# Fitting an antibody Fv to a flavobacterial cytochrome c

The site on this cytochrome c from Flavobacteriales mixes charged, polar and oily side chains across helices and loops. An antibody must cover the oily patches while supplying partners for any polar groups it takes out of water. All structures and binding effects here are computed, not measured.

Target: MKFISIAFFLISCQNSDLSTTKKFIPNMYEESEMALFMRCIYEENSKMKKGIITGTPPNRFPSYFLNIFNSKLTNDKPYSENLITYSKVYIDNVRTLFDTVSPISLKTRYNNSINTCIACHTSECAGPIPSIKKLLIK

Starting Fv: VH: QVQLQQSGAELVRPGTSVKVSCKASGYNFTNLDIEWIKQRPGQGLEWIGVIWPEKGFTNYNEKFRVKATLTADKSSSTAYMQLSSLTSDDSAVYFCARYPYAYWGQGTLVTVSA VL: DIVMTQAAPSVPVTPGESVSISCRSSKSLLNINGQSNLFWFLQRPGQSPQVLIYRVSIRFSGVPDRFSGSGSGTAFTLRISRVEAEDVGVYYCMQDDLLSLTFGSGTRLEIK

Predicted complex (target, then binder):
């Protein structure tokens, strides 16, 4: 059953045209581009977790995740070397989820990607870590 | 079965352009990046760049940033590399490859000759 | 940027014996998950490169168990036990940091 959504009340992480959504939903909390992008990543990882648990592995690489390298931080701060390094590791781990010949389980590869999120947030912004830990598959 | 099938050999003149194709099959083309690699006769492997086909995101080896243009056509599951302003230094075999690099095209020989 | 160095351009070996091929990176390839995206390839004359090993030590499916990889950080080794005639070719290491690939210069395996 498909939902009919009113675009100005719903934000879709599958839609790479986030600028249209931002025009219709003003950011009252002064969220950065990076903060909005991280919420989209969280939602996509929640879908991946659910799919892996239910036996429906991810079927499309979310290439908009590559915007992790060019989304503006709070107050337009420059990227630290740690942020760049962790972002490369994270995206590489997401890529491995589509490697059908890997001897490493999908659960382990997925959890490695989430552990990368936790490691980066430990050094950069620890507030979201409790929520990120909920993405791990036990 | 995953396969990358490249276009045939090219004999071209200096100062012209050439476009090499790499047709992917056996997987969802938009799920993984495509790498392009140069190998001059009797020499090693040199990375040109990478493309993620869904949105056309690219990254290039600085040596090739002006020389090469990577594109992809999702409807035909085909990646392309265009080489511009050809010189004799561009004479090489060019490969496409895909993570985890068990899958390579057969190579396309480009010969630049007056 | 990361430079991959294979100091030996060729390595002679007697059939049936073992050989080791070395590769060094200019920067540590060890990520925060304790993994390194380091590959080994064999290229025979006139052929595309064939992956042997990925993630330092994981053999690709169908690769004989006489090929093994080891190493950490900046130093990596491919070991070939009981070398056979079909093992002749050029061996490359490669790193993949997602946004770039860097190959070593290659090491030719020569049968004495």
């Amino acid at each position: 059953m498909k939902f009919i959504s009113i675009a100005f009340f719903l934000i879709s992480c599958q839609n790479s045209d986030l600028s249209t959504t931002k025009k219709f939903i003003p950011n009252m909390y002064e969220e950065s581009e990076m903060a909005l992008f991280m919420r989209c990543i969280y939602e996509e990882n929640s879908k991946m977790k659910k799919g892996i648990i239910t036996g429906t592995p991810p079927n499309r690489f979310p290439s908009y995740f590559l915007n992790i390298f060019n989304s503006k931080l709070t107050n337009d701060k420059p990227y630290s070397e740690n942020l760049i390094t962790y972002s490369k590791v994270y995206i590489d781990n997401v890529r491995t989820l589509f490697d059908t010949v890997s001897p490493i389980s999908l659960k382990t590869r997925y959890n490695n990607s989430i552990n990368t999120c936790i490691a980066c947030h430990t050094s950069e912004c620890a507030g979201p870590i409790p929520s990120i830990k909920k993405l791990l598959i036990k | 079965q995953v396969q990358l099938q490249q276009s045939g050999a090219e004999l071209v003149r200096p100062g012209t352009s050439v476009k090499v194709s790499c047709k992917a099959s056996g997987y969802n083309f938009t799920n993984l990046d495509i790498e392009w690699i140069k190998q001059r006769p009797g020499q090693g492997l040199e990375w040109i760049g990478v493309i993620w086909p869904e949105k056309g995101f690219t990254n290039y080896n600085e040596k090739f940033r002006v020389k090469a243009t990577l594109t992809a056509d999702k409807s035909s599951s085909t990646a392309y590399m265009q080489l511009s302003s050809l010189t004799s230094d561009d004479s090489a075999v060019y490969f496409c490859a895909r993570y985890p690099y068990a899958y390579w095209g057969q190579g396309t020989l480009v010969t630049v000759s007056a | 940027d990361i430079v991959m160095t294979q100091a030996a351009p060729s390595v002679p070996v007697t059939p049936g014996e073992s050989v080791s091929i070395s590769c060094r990176s200019s920067k540590s390839l060890l990520n925060i998950n304790g993994q390194s995206n380091l590959f080994w390839f064999l290229q025979r004359p006139g052929q595309s490169p064939q992956v042997l090993i990925y993630r330092v030590s994981i053999r690709f499916s169908g690769v004989p168990d006489r090929f093994s990889g080891s190493g950490s950080g900046t130093a990596f080794t491919l070991r070939i036990s009981r070398v056979e005639a079909e093992d002749v070719g050029v061996y490359y290491c490669m790193q993949d940091d997602l946004l770039s690939l860097t190959f070593g210069s290659g090491t030719r395996l020569e049968i004495k």

Numbering is sequential along each chain. Binder residues are marked VH or VL, and each round is compared with the baseline, the best design so far.

## Round 1: VH Pro100 to Val, VL Ile32 to Asp

The predicted verdict on these edits is a greatly impaired binder. In the baseline, VH Pro100 rests against target Asp99, and VL Ile32 against target Tyr86, Thr116 and Ala119. The variant has no reliable pose. Valine may loosen the loop, and aspartate brings charge to a largely nonpolar patch, but their effects cannot be separated.

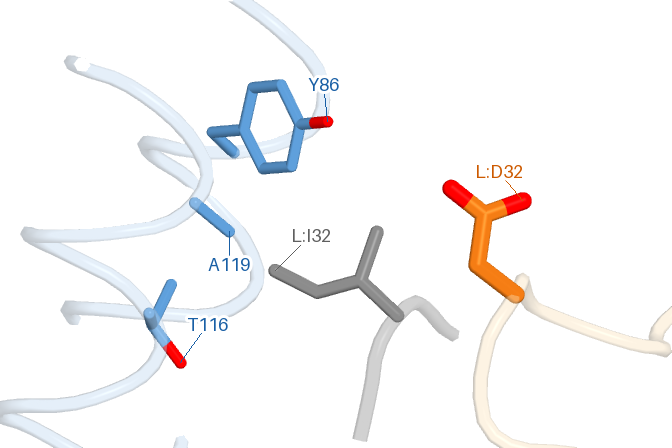
VL Ile32 to Asp, overlaid on the baseline pose near target Tyr86, Thr116 and Ala119, with the old side chain gray, the new orange and the target blue. Dashes in these pictures mark polar contacts in a single prediction; the text follows the consensus of the predictions, so the two can differ.

## Round 2: VH Tyr99 to Phe, VL Asn37 to Ser

Under these edits, predicted affinity falls sharply. VH Tyr99 lies against target Arg95, Thr96 and Asp99, while VL Asn37 hydrogen-bonds to target Asp92. Phenylalanine lacks the hydroxyl and serine has less reach. Either might explain why no dependable pose emerges.

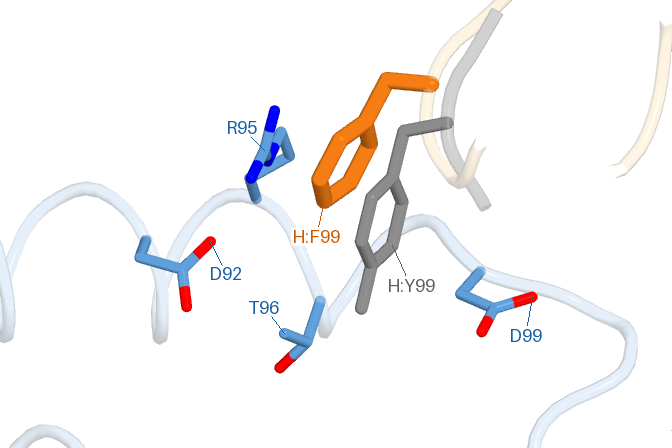
VH Tyr99 to Phe, overlaid on the baseline pose near target Asp92, Arg95, Thr96 and Asp99.

## Round 3: VH Tyr99 to Ala

Carrying this edit, the binder is predicted to interact far more weakly than the baseline. Its placement becomes uncertain. Because the edit stands alone, it suggests that the tyrosine's packing across target Arg95, Thr96 and Asp99 matters, and that a methyl group cannot replace it.

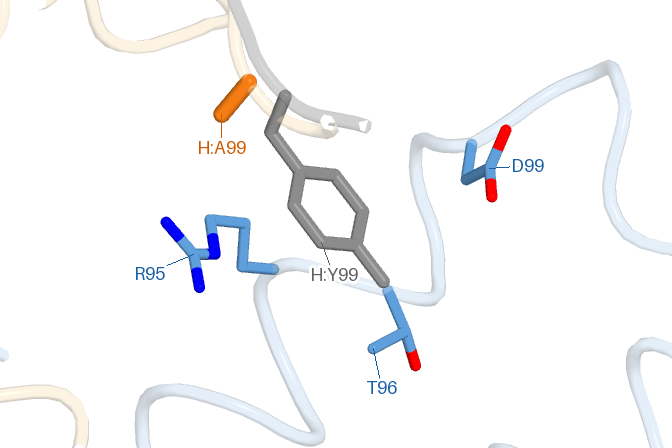
VH Tyr99 to Ala, overlaid on the baseline pose near target Arg95, Thr96 and Asp99.

## Round 4: VH Phe57 to Trp, VL Asp96 to Leu

This variant looks like a much worse binder in the prediction. VH Phe57 touches target Leu66, and VL Asp96 forms a salt bridge with target Arg95 despite the like charge of target Asp92 nearby. No convincing pose remains. Leucine removes attraction along with repulsion, though crowding by tryptophan could also be responsible.

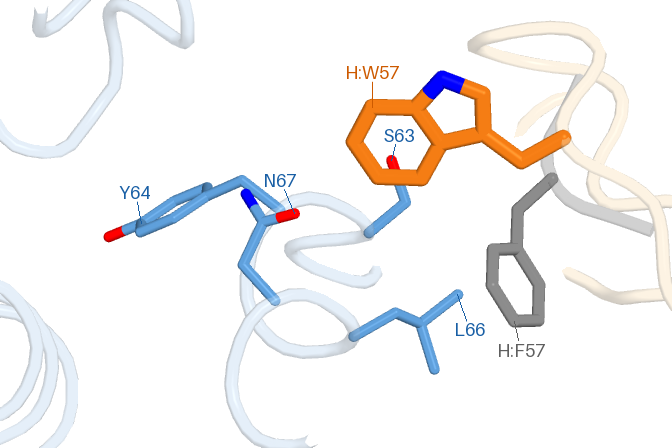
VH Phe57 to Trp, overlaid on the baseline pose near target Ser63, Tyr64, Leu66 and Asn67.

## Round 5: VH Glu54 to Asp

The computed verdict on this edit is a greatly improved binder, and it becomes the baseline. Aspartate keeps the hydrogen bond and packing with target Ser63 but gives up glutamate's salt bridge to target Arg60. Meanwhile, VH Lys55 settles against target Ser63, and VL Asn33 gains a hydrogen bond to target Asn93. The shorter side chain may seat the Fv better, and an exposed salt bridge is often worth little.

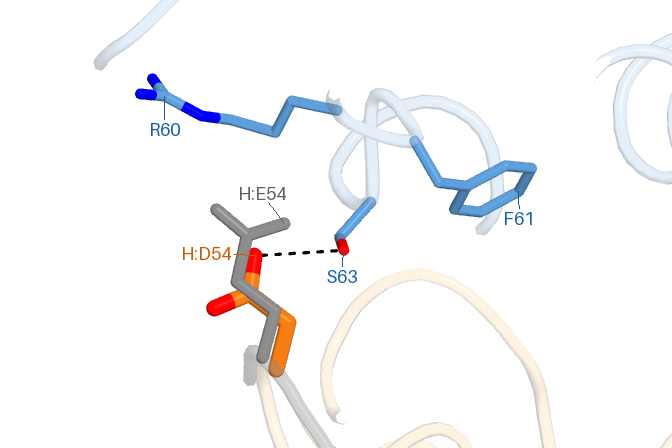
VH Glu54 to Asp beside target Arg60, Phe61 and Ser63.

## Round 6: VL Asp97 to Pro

With proline here, modelled affinity drops steeply. The salt bridge to target Lys88 gives way to a glancing touch. Farther off, VH Asn31 loses its packing and backbone hydrogen bond with target Phe61, and VL Ile32 leaves target Ala119. Both the lost charge and proline's backbone constraint may contribute.

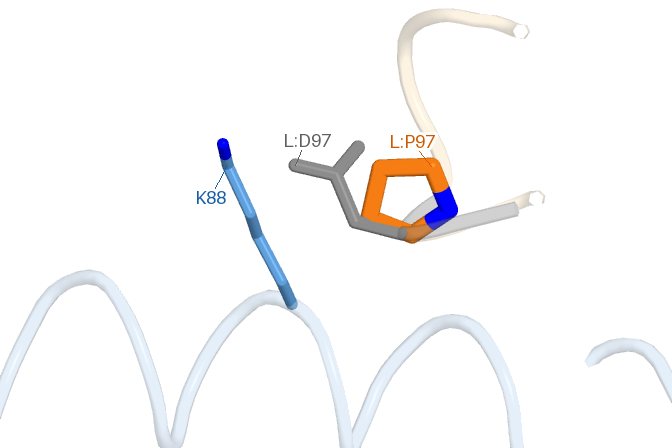
VL Asp97 to Pro beside target Lys88.

## Round 7: VL Asp96 to Tyr

With this edit, the predicted interaction is far weaker than the baseline's. The variant finds no trustworthy pose. Tyrosine, like leucine earlier, is bulkier and uncharged, so pairing with target Arg95 in a compact space probably outweighs repulsion from target Asp92.

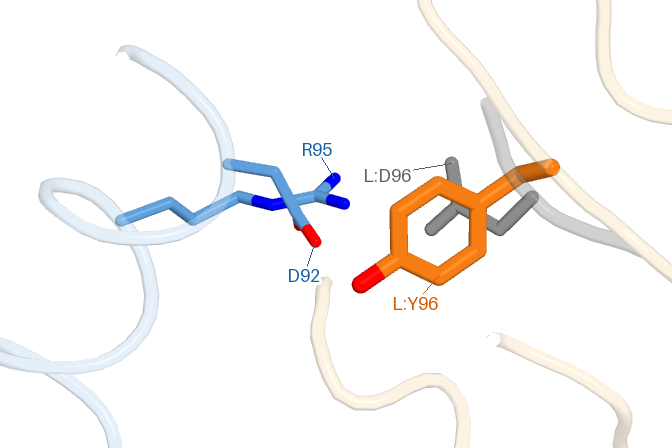
VL Asp96 to Tyr, overlaid on the baseline pose near target Asp92 and Arg95.

## Round 8: VH Asp33 to Pro, VH Asp54 to Glu

This variant looks like a worse binder in the model. VH Pro33 touches target Arg95 but cannot replace aspartate's salt bridge. VH Glu54 still meets target Ser63, without the hydrogen bond, and VH Lys55 loses contact with that serine. Since this reverses round 5's edit, proline's own cost is unclear.

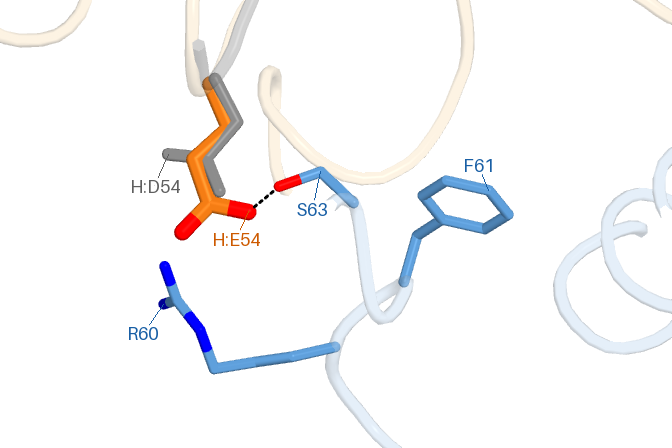
VH Asp54 to Glu beside target Arg60, Phe61 and Ser63.

## Round 9: VL Leu99 to Val

For this edit, the predicted verdict is a severely impaired binder. Leucine packs against target Phe69 and Lys88, whereas the valine variant cannot be placed with confidence. Valine is also hydrophobic, but it is shorter and branches nearer the backbone, so reach and shape probably matter.

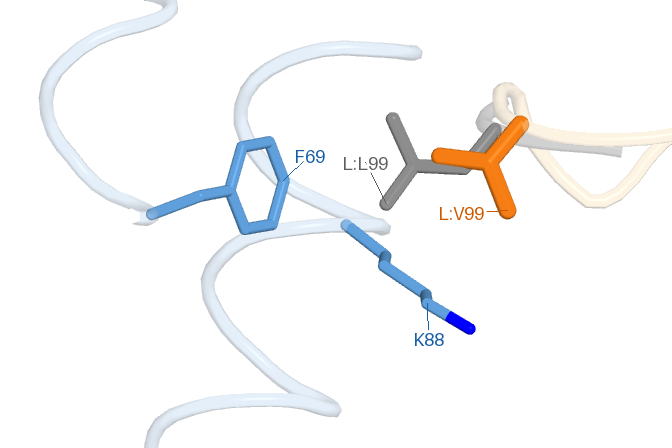
VL Leu99 to Val beside target Phe69 and Lys88.

## Round 10: VH Glu35 to Arg, VH Lys55 to Trp

Under this pair, predicted affinity holds about steady, and the baseline stays. VH Glu35 only grazes target Arg95, and arginine puts a like charge near it. VH Trp55 keeps lysine's contact with target Ser63, adds a hydrogen bond to it and reaches target Asn67. Packing is lost between VH Leu32 and target Arg95, and between VL Ile32 and target Ala119. Gains and losses may cancel.

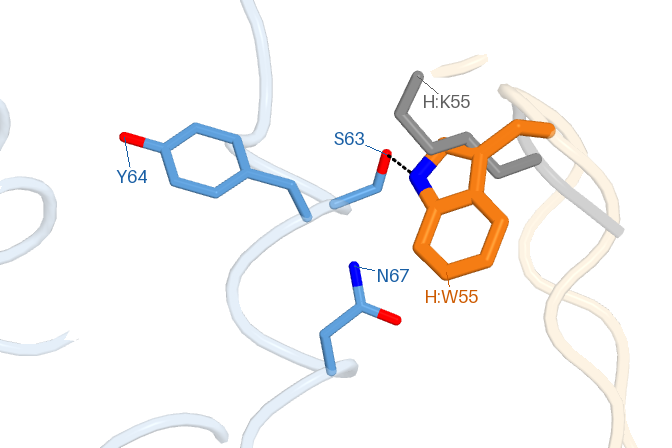
VH Lys55 to Trp beside target Ser63, Tyr64 and Asn67.

## Round 11: VH Tyr103 to His

Carrying histidine, the binder is expected to hold the target far more weakly than the baseline does. No reliable pose is found. The tyrosine merely brushes target Val101, so contacts do not explain the loss; a large ring may help support the loop.

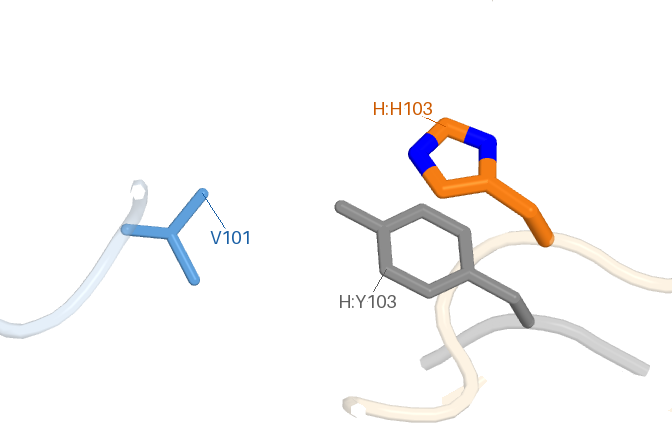
VH Tyr103 to His beside target Val101.

## Round 12: VL Tyr54 to Met

This variant looks neither better nor worse in the prediction, and is not kept. The framework tyrosine skims target Val101, Ser102 and Pro103, while methionine makes no lasting contact. VH Phe57 picks up target Phe69. The tyrosine seems to contribute little directly.

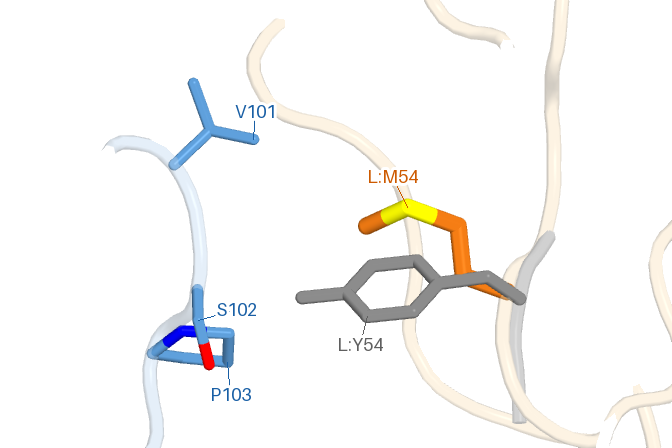
VL Tyr54 to Met beside target Val101, Ser102 and Pro103.

## Round 13: VH Tyr99 to Ile, VL Leu99 to Arg

The modelled verdict on these edits is a greatly impaired binder. The Fv adopts a different pose. VH Ile99 meets target Phe61, Ser63 and Leu66 instead of Arg95, Thr96 and Asp99. VL Arg99 trades packing on target Phe69 and Lys88 for a backbone hydrogen bond with target Asn59. The new contacts apparently fail to replace the old.

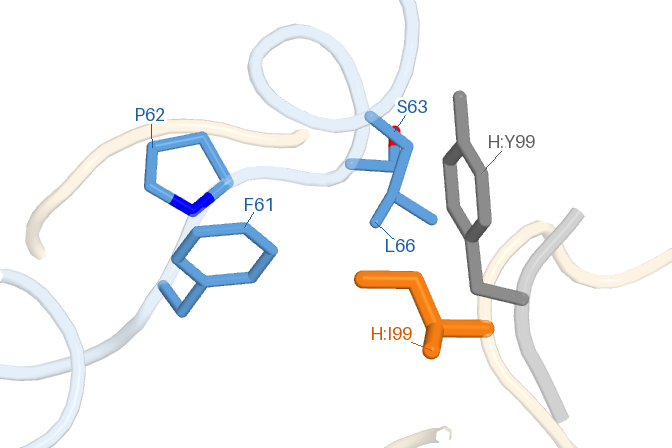
VH Tyr99 to Ile beside target Phe61, Pro62, Ser63 and Leu66, with the old binder overlaid on the new pose.

## Round 14: VL Tyr54 to Ile, VL Leu99 to Val

With both edits, computed affinity goes down sharply. VL Ile54 loses tyrosine's faint contacts. VL Val99 keeps target Lys88 but exchanges target Phe69 for Phe24, and VH Asn31 stops packing against target Phe61. Valine alone was very costly in round 9, making it the likelier cause.

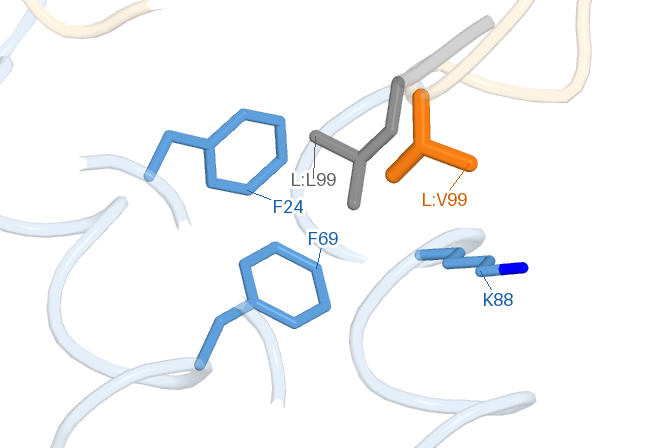
VL Leu99 to Val beside target Phe24, Phe69 and Lys88.

## Round 15: VH Trp52 to Phe, VH Tyr103 to Trp

Carrying this pair, the binder forms a stronger predicted interaction, and both edits join the baseline. VH Phe52 keeps target Phe61 and Leu66 while releasing Arg95. VH Trp103 turns a faint touch on target Val101 into packing, and VH Phe57 gains target Phe69. VH Leu32, VH Lys55 and VL Asn33 lose their contacts with target Arg95, Ser63 and Asn93, respectively. Better hydrophobic fit may explain the gain, but neither edit can be credited alone.

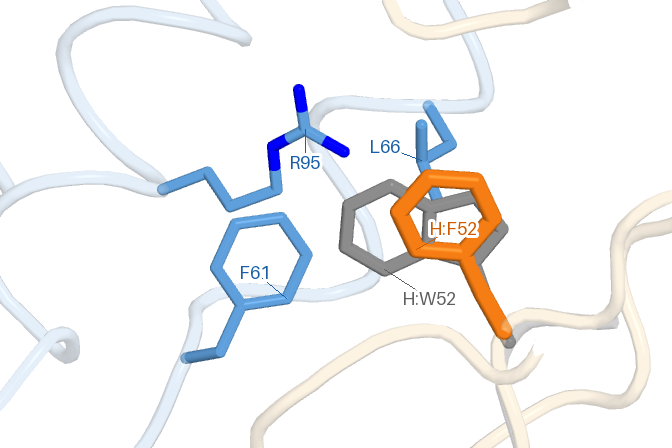
VH Trp52 to Phe beside target Phe61, Leu66 and Arg95.

## Round 16: VH Asp33 to Glu, VL Asp97 to Tyr

This variant looks like a far worse binder in the model. The baseline aspartates pair with target Arg95 and Lys88, respectively, and the variant has no dependable pose. Glutamate keeps the charge but may overshoot, while tyrosine removes it. Either could be responsible.

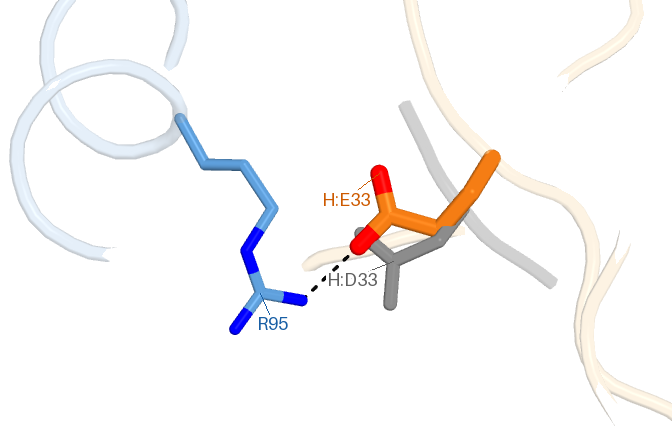
VH Asp33 to Glu beside target Arg95.

## The resulting design

The best design carries VH Glu54 to Asp, VH Trp52 to Phe and VH Tyr103 to Trp. It has a confidently modelled interface and is predicted to bind far better than the starting Fv.

Final Fv: VH: QVQLQQSGAELVRPGTSVKVSCKASGYNFTNLDIEWIKQRPGQGLEWIGVIFPDKGFTNYNEKFRVKATLTADKSSSTAYMQLSSLTSDDSAVYFCARYPYAWWGQGTLVTVSA VL: DIVMTQAAPSVPVTPGESVSISCRSSKSLLNINGQSNLFWFLQRPGQSPQVLIYRVSIRFSGVPDRFSGSGSGTAFTLRISRVEAEDVGVYYCMQDDLLSLTFGSGTRLEIK

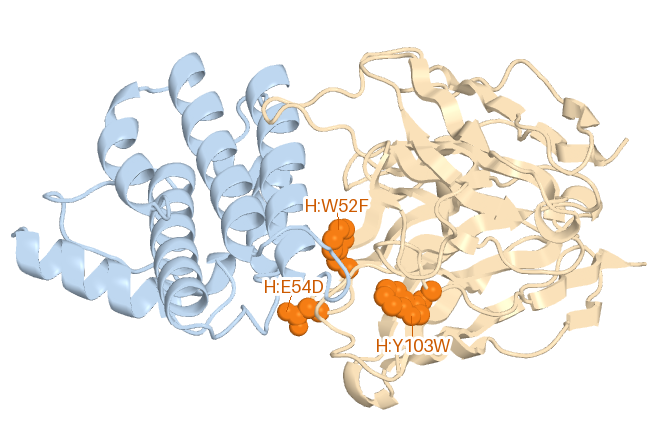
The final complex, with the target pale blue, the binder pale orange and changed side chains as orange spheres.

## What this target wants

The predictions favor short acidic side chains: VH Asp33 and VL Asp96 at target Arg95, VL Asp97 at target Lys88, and VH Asp54 at target Ser63. Target Asp92 is met by VL Asn37 and VL Arg55, though neither was tested alone.

They also favor closely fitted packing, with VH Tyr99 across target Arg95 and Thr96, and VL Leu99 against target Phe69 and Lys88. Aromatic rings at VH 52 and 57 and the unedited VL Leu98 cover the patch around target Phe61, Leu66 and Phe69, while a large ring at VH 103 faces target Val101. VL 54 tolerates methionine.

The predictions argue against neutralizing VL Asp96 or Asp97, lengthening VH Asp54, or shrinking VH Tyr99, VL Leu99 or the ring at VH 103. Even a conservative edit can be costly when it changes a side chain's reach.